The site on the DUF4352 domain-containing protein from Clostridia posed a problem of mixed chemistry. Its strands and loops interspersed a few aliphatic side chains with small polar residues, charges and exposed backbone. A binder had to cover the nonpolar patches while compensating any polar groups that it shielded from water.

Target sequence: MQKTIAMIFLCSVLCFNSNLFTYAIDKDNIKDTNYFDRYTEQINICVKDVEVKQEDIDISDDYDKFAILTFTVVNTSLKPLELSDIDYKFYQNNKLQDTFTNKEDNIYGFLGSLESGESKTIKICVSLENIKQPIVFLINNKCGNYKYNIKQIINIV

Starting minibinder, 66 residues: MQYQLKFELNGESYQAFYAVDEDGSEALVIVLNLDKDEATKVDVTAIEDGKAIFEYEGTTFEIELE

Folding the sequences together gives this model.
């Protein structure tokens, strides 16, 4: 029985925080064990830094409030992972936020590939409604026939 | 649930993940150094009593596979 469960855990994505902590925060809105337990992460994504920006036209002339998020991404599977296959959304105050990049500041987003066991630090810009409320990070895994919404709360203060 | 272990060794913090292919024929442990954001692949030494056993830098660890 345990080995069967381990064999099923090849197609999901998210960091430890989203698995348990998200249940504690969002359990009324999070679906059952199929969402979480059967198709666990083939990728670990952890927030390492949050940098809130206001009126920084060198990075963005379209957004007066935004955050630069730094993530460490680890491919915890035995197969190559293409980071652009990660389907993600960011919300603040229940409003979908835009994401953007800036090559001159080495902010490339979820780009590139990771071999099994490889890690990478990535940066991405996320627009903000305000500089105080947390960002809700949602990831959908495009791998195989399994698609799950996994939620992570990112405090920006 | 992803099979994993958090541990400390020599003053650094780590997170280990049990990785297995879809038919279960191949497995390894991926050890992430949380202080350096670096990961490495480590062989599974044995699977005993529902635990994946591995060695990292001279110390033996166990990941519960439940």
């Amino acid at each position: 029985m345990q080995k069967t469960i381990a064999m099923i855990f090849l197609c999901s994505v998210l960091c430890f925080n989203s698995n348990l902590f998200t249940y504690a925060i969002d359990k009324d809105n999070i679906k059952d064990t199929n969402y979480f337990d059967r198709y666990t992460e083939q990728i670990n994504i952890c927030v390492k830094d949050v940098e809130v920006k206001q009126e920084d036209i060198d990075i963005s002339d379209d957004y007066d409030k935004f955050a630069i998020l730094t993530f460490t991404v680890v491919n915890t599977s035995l197969k190559p992972l293409e980071l652009s296959d990660i389907d993600y959304k960011f919300y603040q105050n229940n409003k979908l936020q835009d994401t953007f990049t800036n090559k001159e500041d080495n902010i490339y987003g979820f780009l590139g590939s990771l071999e099994s066991g490889e890690s990478k630090t990535i940066k991405i810009c996320v627009s903000l409604e305000n500089i105080k409320q947390p960002i809700v990070f949602l990831i959908n895994n495009k791998c195989g026939n399994y698609k799950y919404n996994i939620k992570q709360i990112i405090n920006i203060v | 649930m992803q099979y994993q272990l958090k541990f400390e060794l020599n003053g650094e913090s780590y997170q280990a993940f049990y990785a297995v292919d879809e038919d279960g024929s191949e497995a390894l442990v991926i050890v992430l150094n949380l202080d350096k954001d670096e990961a490495t692949k480590v062989d599974v030494t044995a699977i005993e009593d529902g635990k994946a056993i591995f060695e990292y830098e001279g110390t033996t660890f166990e990941i519960e596979l439940e």

All structures and binding outcomes described here were computed, and none was measured. Target residues are labelled as such, and all others belong to the binder.

In the starting model, F17 lay against target N44 and T76, I30 against target T76 and G117, and L32 against target V74. A19, D21 and L28 gathered around target L78, while D37 formed a salt bridge with target K48. Each trial applied its substitutions to the best design so far, called the reference.

Trial 1 changed Q to R at position 2, V to A at position 20 and E to Q at position 66. Loop residue Q2 had hydrogen-bonded to target T76, V20 had grazed target L78, and E66 had no lasting contact. The variant outperformed the starting design in predicted binding and became the reference. The binder shifted, A20 still grazed target L78, and neither R2 nor Q66 found a steady partner, so the contacts did not explain the gain.

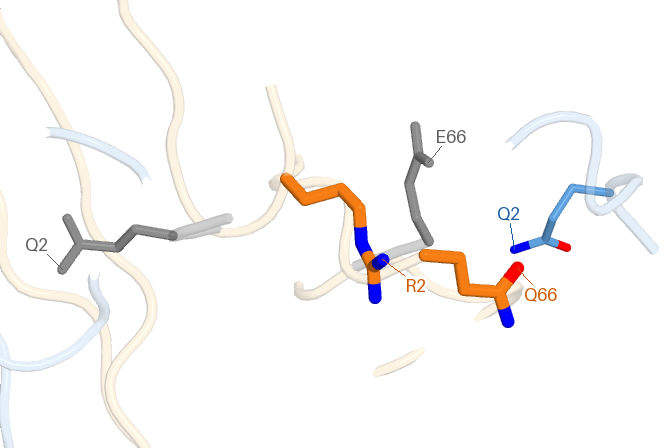
Q to R at position 2 and E to Q at position 66 are shown with target Q2, with old side chains gray, new ones orange and target residues blue. In every panel, a dashed line is a polar contact in that particular model; only those that persist from model to model count as bonds in the text.

Trial 2 changed K to H at position 6, A to V at position 19 and E to K at position 26. A19, on the second strand, had rested against target S77 and L78, E26 had brushed target L78, and K6 had been unengaged. Predicted binding was weakened relative to the reference. V19 kept the same partners in a shifted pose, and K41 gained a hydrogen bond to the backbone of target S116. The branched valine may have fitted less well than alanine, although its effect was not isolated.

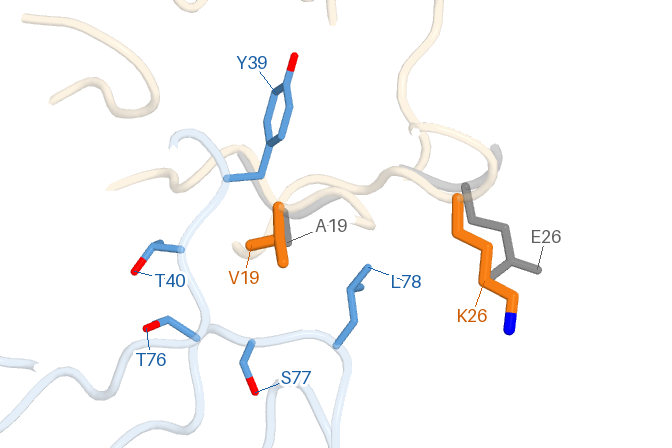
A to V at position 19 and E to K at position 26 are shown with target Y39, T76, S77 and L78.

Trial 3 changed D to E at position 21, E to P at position 22 and I to V at position 30. D21 had contacted target L78, E22 had no steady partner in the reference, and I30, on the third strand, had covered target T76 and G117. The substitutions pushed modelled binding downward. E21 retained target L78 and P22 skimmed target R38, while V30 kept only target G117. Either the reduced packing in this pose or the altered loop could have been responsible.

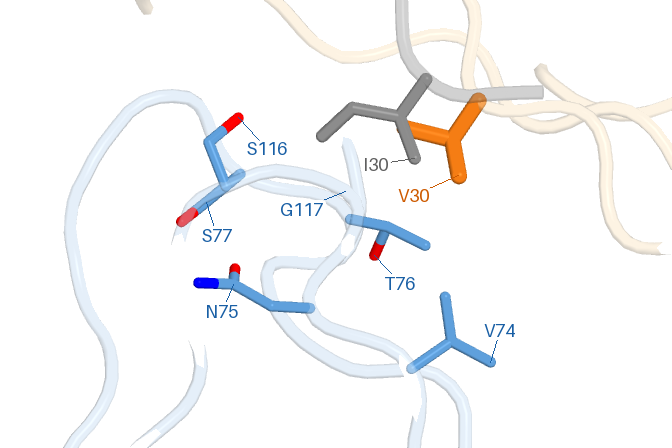
I to V at position 30 is shown with target V74, T76 and G117.

Trial 4 changed F to S at position 17 and Q to T at position 66. F17, on the second strand, had spanned target N44 and T76, whereas terminal Q66 had no stable contact. With this pair on the binder, computed binding was down against the reference. S17 reached only target T76, and new packing between K41 and target S116 did not compensate. The ring had probably supplied a broad contact surface that serine could not replace.

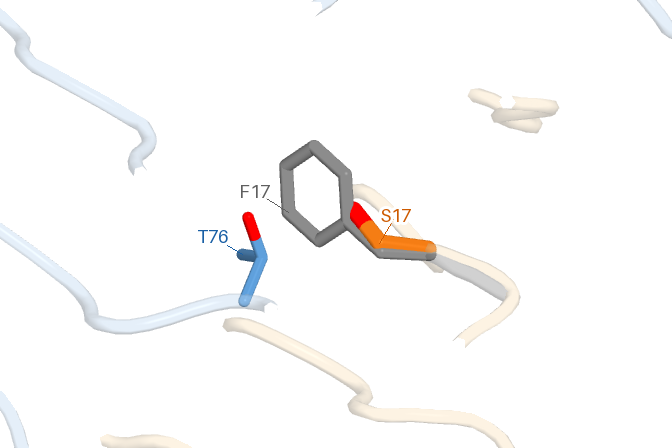
F to S at position 17 is shown with target T76.

Trial 5 changed Y to N at position 3, Q to W at position 15 and E to N at position 22. Neither the loop residues Y3 and E22 nor the strand residue Q15 had steadily touched the target. With these substitutions applied, binding was predicted to be reduced. The variant could not be placed reliably on the target, leaving the cause unresolved.

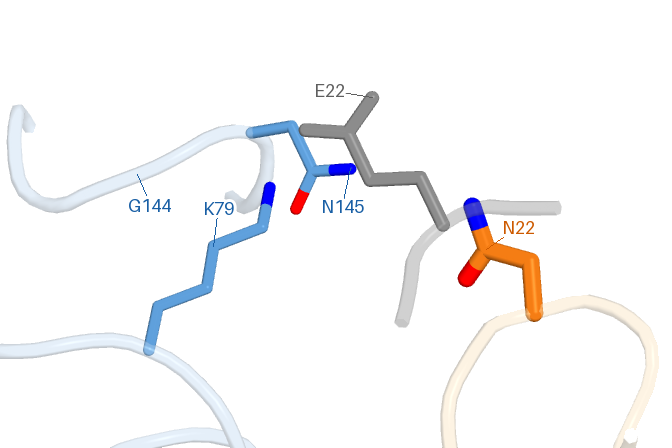
E to N at position 22 is shown with target K79, G144 and N145.

Trial 6 changed Q to N at position 4, E to P at position 22 and L to A at position 28. Only L28, on the third strand, had made steady contact, with target L78. The variant roughly paralleled the reference in predicted binding and was not retained. A28 made only glancing contact with target L78, as did P22 with target Y39. The bulk of leucine at position 28 therefore appeared dispensable.

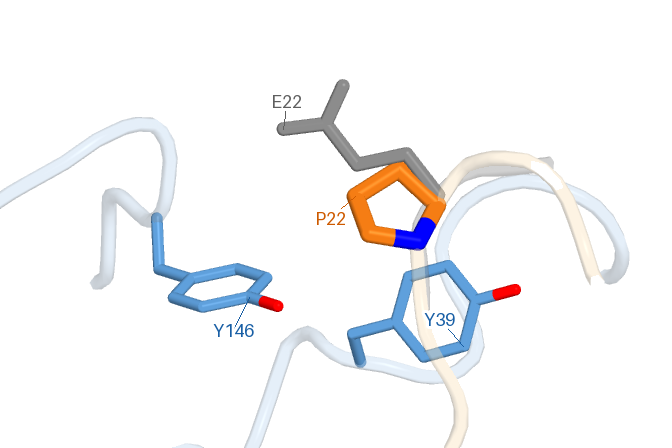
E to P at position 22 is shown with target Y39 and Y146.

Trial 7 changed Y to R at position 3, E to T at position 22 and I to N at position 30. I30 had covered target T76 and G117, while the other two had lacked regular partners. The prediction was for greatly weakened binding, and no dependable pose emerged. An amide at position 30 may have been costly to bury where a hydrocarbon side chain had fitted, though the loop substitutions could have contributed.

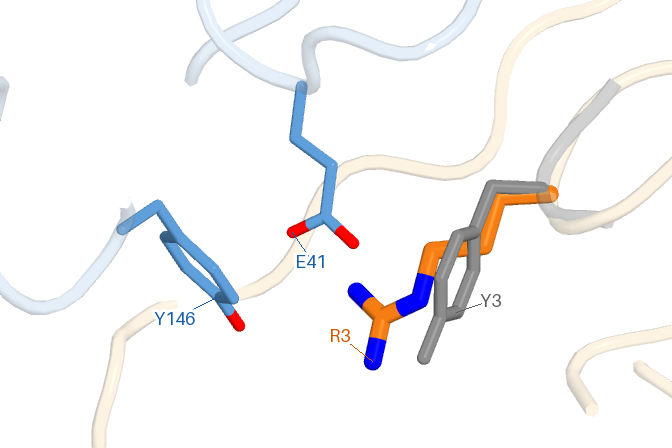
Y to R at position 3 is shown with target E41 and Y146.

Trial 8 changed Y to N at position 3 and A to H at position 39. Y3 had been unengaged, and A39, on the fourth strand, had lightly touched target V74, G117 and S119. The pair left modelled binding essentially where it was, and the reference stood. N3 hydrogen-bonded to target E41, while H39 lay against target G117 and E118 and bonded to the backbone of the former. However, L32 lost target V74, and binder D37 lost its salt bridge to target K48 and its packing against target T72. The gains and losses plausibly cancelled.

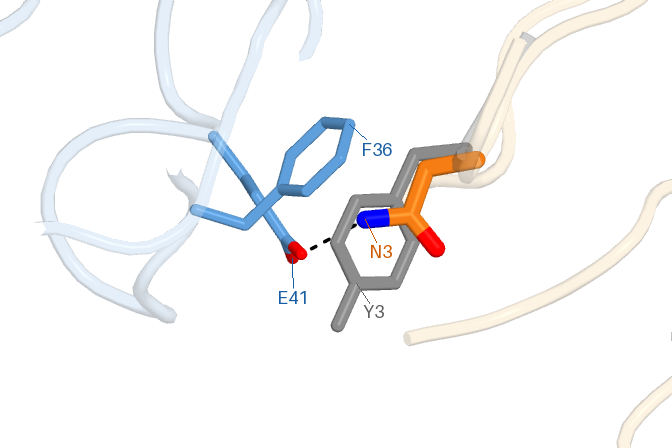
Y to N at position 3 is shown with target F36 and E41.

Trial 9 changed A to P at position 19 and Q to D at position 66. A19 had sat against target S77 and L78, and Q66 had no persistent contact. Computed binding fell relative to the reference, and the binder's placement became uncertain. Proline lacks a backbone amide hydrogen and may have distorted the second strand.

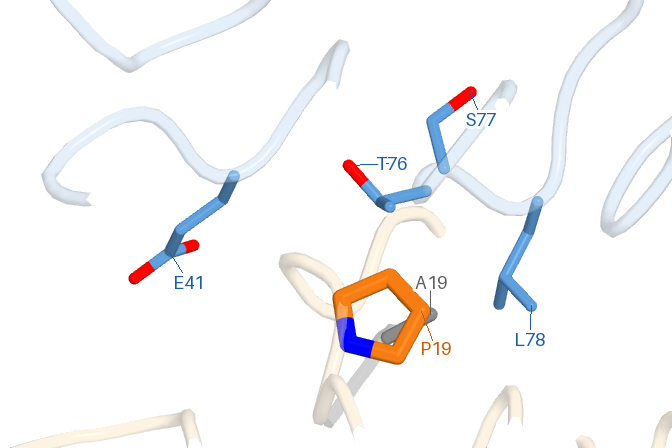
A to P at position 19 is shown with target E41, T76, S77 and L78.

Trial 10 changed Q to W at position 4, Q to D at position 15 and L to E at position 28. Of these strand residues, only L28 had a steady partner, target L78. With all three substitutions applied, expected binding was sharply reduced. No reliable complex was obtained, but a carboxylate beside the target's leucine was one plausible penalty.

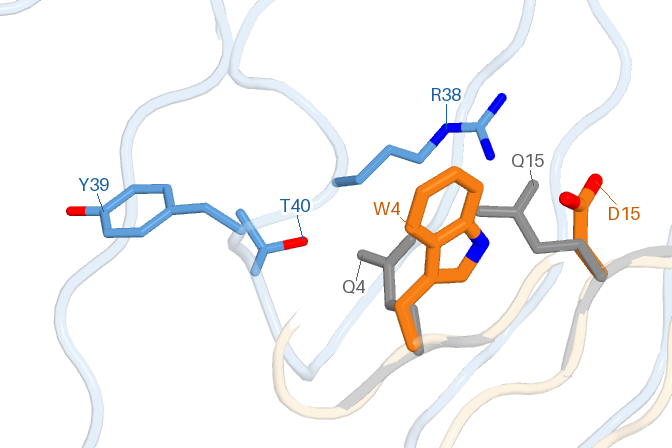
Q to W at position 4 and Q to D at position 15 are shown with target R38, Y39 and T40.

Trial 11 changed A to L at position 19 and D to G at position 49. A19 had contacted target S77 and L78, whereas loop residue D49 had no lasting partner. The variant underperformed the reference by a wide margin in predicted binding and had no well-defined pose. Leucine probably crowded a space suited to a methyl group, although glycine might also have loosened the binder's loop.

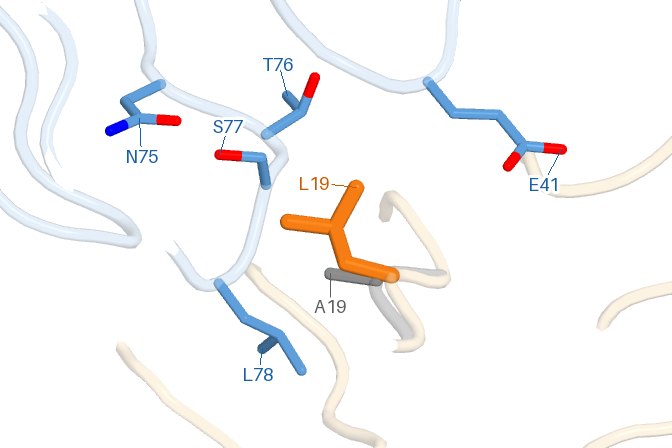
A to L at position 19 is shown with target T76, S77 and L78.

Trial 12 changed F to T at position 17, A to Q at position 20 and E to L at position 22. F17 had covered target N44 and T76, A20 had grazed target L78, and E22 had been unengaged. Binding was predicted to be far weaker than for the reference. No trustworthy pose was available, but the result agreed with trial 4 in suggesting a need for the ring at position 17.

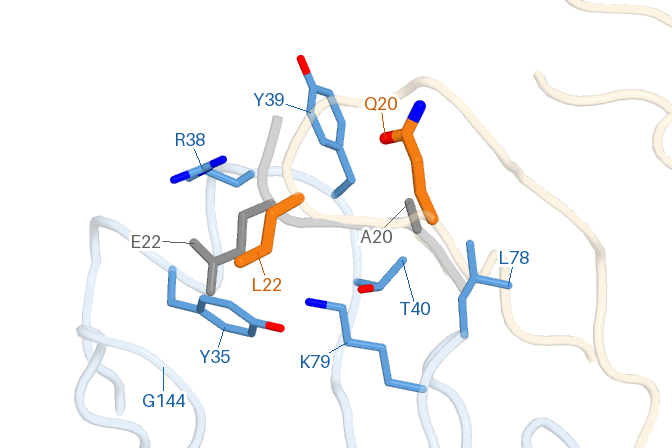
E to L at position 22 and A to Q at position 20 are shown with target R38, Y39, L78 and K79.

Trial 13 changed I to Y at position 30, L to F at position 32 and A to I at position 39. I30 had met target T76 and G117, L32 had met target V74, and A39 had skimmed target V74, G117 and S119. Together the substitutions drove computed binding down and left the pose uncertain. Enlarging three neighbouring side chains at once may have held the binder's sheet away from the target.

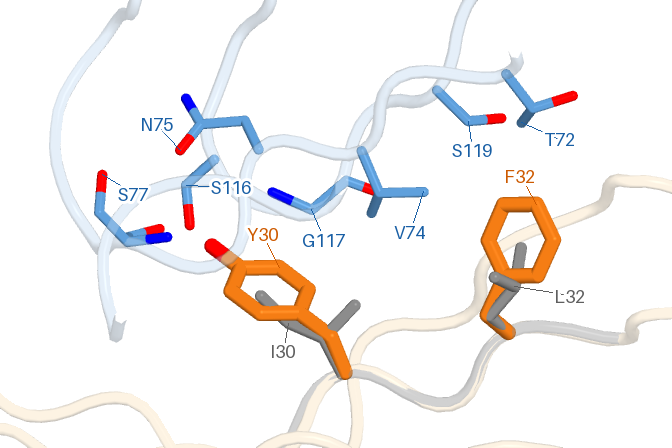
I to Y at position 30 and L to F at position 32 are shown with target T72, V74, G117 and S119.

Trial 14 changed E to V at position 22, I to P at position 30 and L to F at position 34. E22 had no steady contact, I30 had lain over target T76 and G117, and loop residue L34 had brushed target K48. Modelled binding dropped far below that of the reference, with no credible placement of the binder. Disruption of the third strand by proline was a likely contributor.

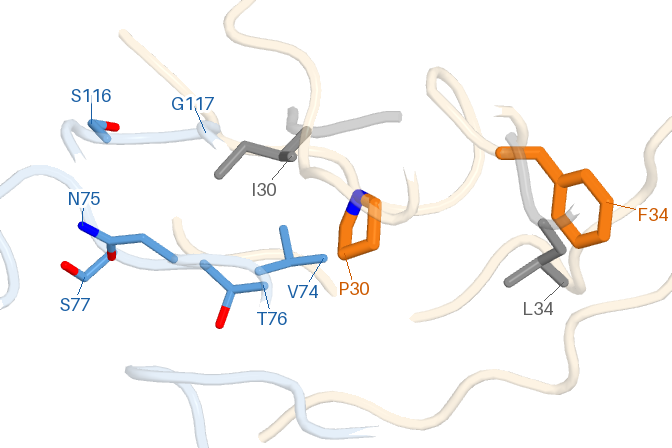
I to P at position 30 and L to F at position 34 are shown with target V74, T76 and G117.

Trial 15 changed M to K at position 1 and A to S at position 39. M1 had been unengaged, and A39 had only just reached target V74, G117 and S119. With both applied, predicted binding was enhanced, and the variant replaced the trial 1 design as the reference. S39 hydrogen-bonded to the backbone of target G117 and S119 and to the latter's side chain. In the shifted pose, K1 leaned on target D37, and R2 contacted target E41 and N44 and bonded to the backbone of target I43, while A19 lost target L78. A compact hydroxyl seemed well suited to the exposed backbone, but the new N-terminal contacts may have shared the credit.

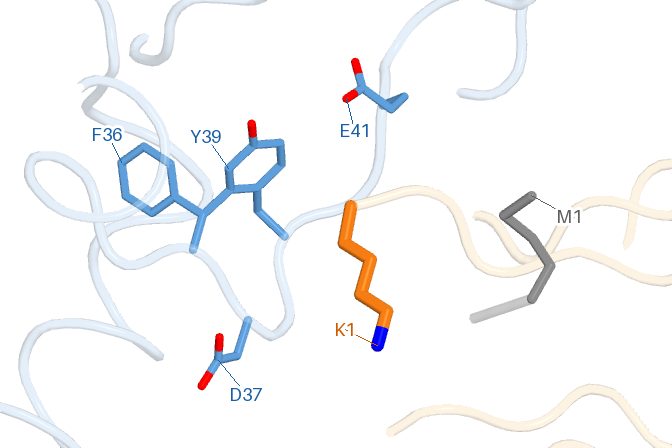
M to K at position 1 is shown with target F36, D37, Y39 and E41.

Trial 16 changed L to A at position 28, I to V at position 30 and L to Y at position 32, all on the third strand. L28 had touched target L78, I30 target T76 and G117, and L32 target V74. The variant surpassed the reference in predicted binding, and all three substitutions were carried forward. Y32 lay across target T72 and V74 and hydrogen-bonded to target K48, V30 kept its predecessor's partners, and A28 grazed target L78. A19 regained target L78 and K41 bonded to target S116, although binder D37 lost its packing against target T72 and its backbone hydrogen bond to target S119. The smaller neighbours may have let the sheet settle with tyrosine serving both nonpolar and polar partners.

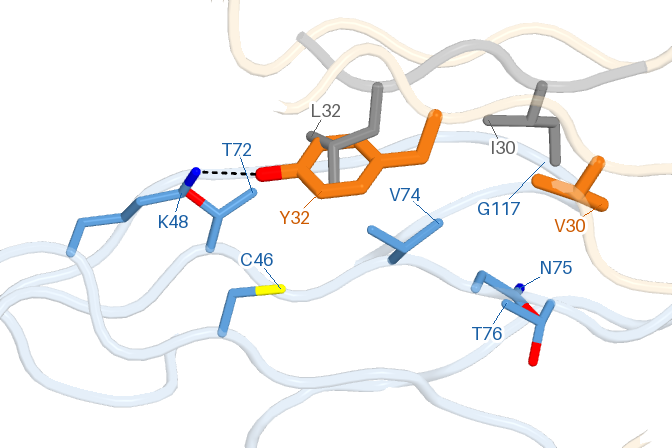
I to V at position 30 and L to Y at position 32 are shown with target K48, T72, V74, T76 and G117.

Trial 17 changed A to I at position 19, D to E at position 21 and Y to F at position 32. A19 had rested on target S77 and L78, D21 had grazed target L78, and Y32 had bonded to target K48 while covering target T72 and V74. The prediction was for weaker binding than the reference. F32 retained the packing and reached target S119 but lacked the hydrogen bond. I19 extended to target T76, which V30 lost, and E21 packed against target L78. K1 gained a backbone hydrogen bond to target E41, while binder D37 lost its bond to target T72. Both the missing hydroxyl and the added bulk at position 19 were plausible causes.

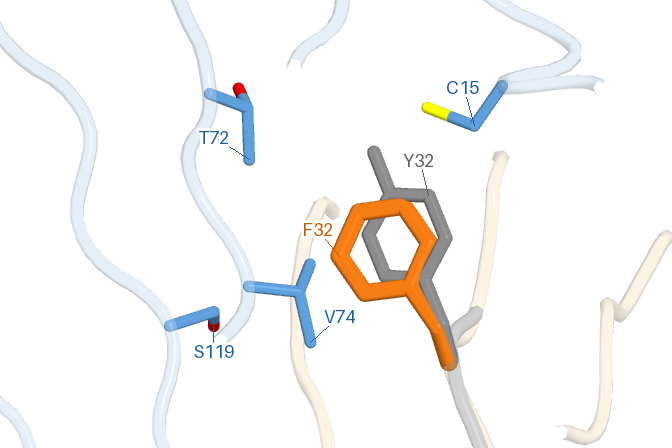
Y to F at position 32 is shown with target T72, V74 and S119.

The best design overall came from trial 16 and combined the substitutions of trials 1, 15 and 16. Its predicted binding was far better than that of the starting design, and its interface was modelled with confidence.

Final sequence: KRYQLKFELNGESYQAFYAADEDGSEAAVVVYNLDKDESTKVDVTAIEDGKAIFEYEGTTFEIELQ

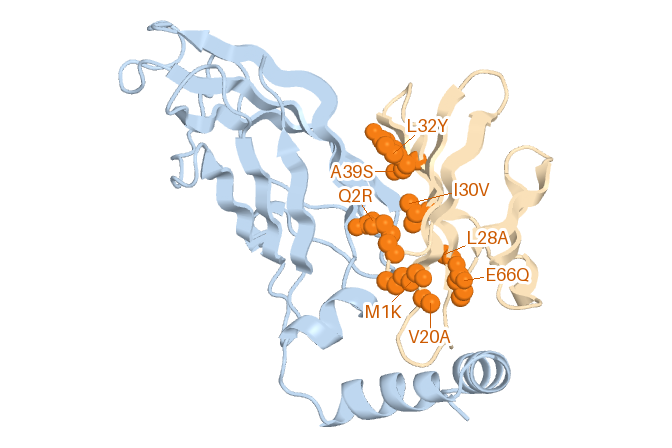
The final complex is shown with the target pale blue, the binder pale orange and the side chains that differ from the start as orange spheres.

The predictions favored a closely fitting nonpolar centre on the binder's sheet. It comprised an aromatic ring at position 17 against target N44 and T76, alanine at position 19 against target S77 and L78, and valine or isoleucine at position 30 over target T76 and G117. Tyrosine at position 32 linked this centre to the polar rim by covering target T72 and V74 and bonding to target K48.

Around the rim, the favored design placed a carboxylate at position 37 for target K48 and T72, a small hydroxyl at position 39 for target G117 and S119, and lysine at position 41 for target S116. At the N terminus, R2 formed a salt bridge with target E41 and K1 lay against target R38. Position 28 tolerated alanine.

The predictions disfavored variants with small polar residues at position 17, anything larger than alanine at position 19, glutamate at position 21 or 28, asparagine or tyrosine at position 30, phenylalanine at position 32, or proline within the contacting strands. Because every trial combined substitutions, each of these preferences remained an inference.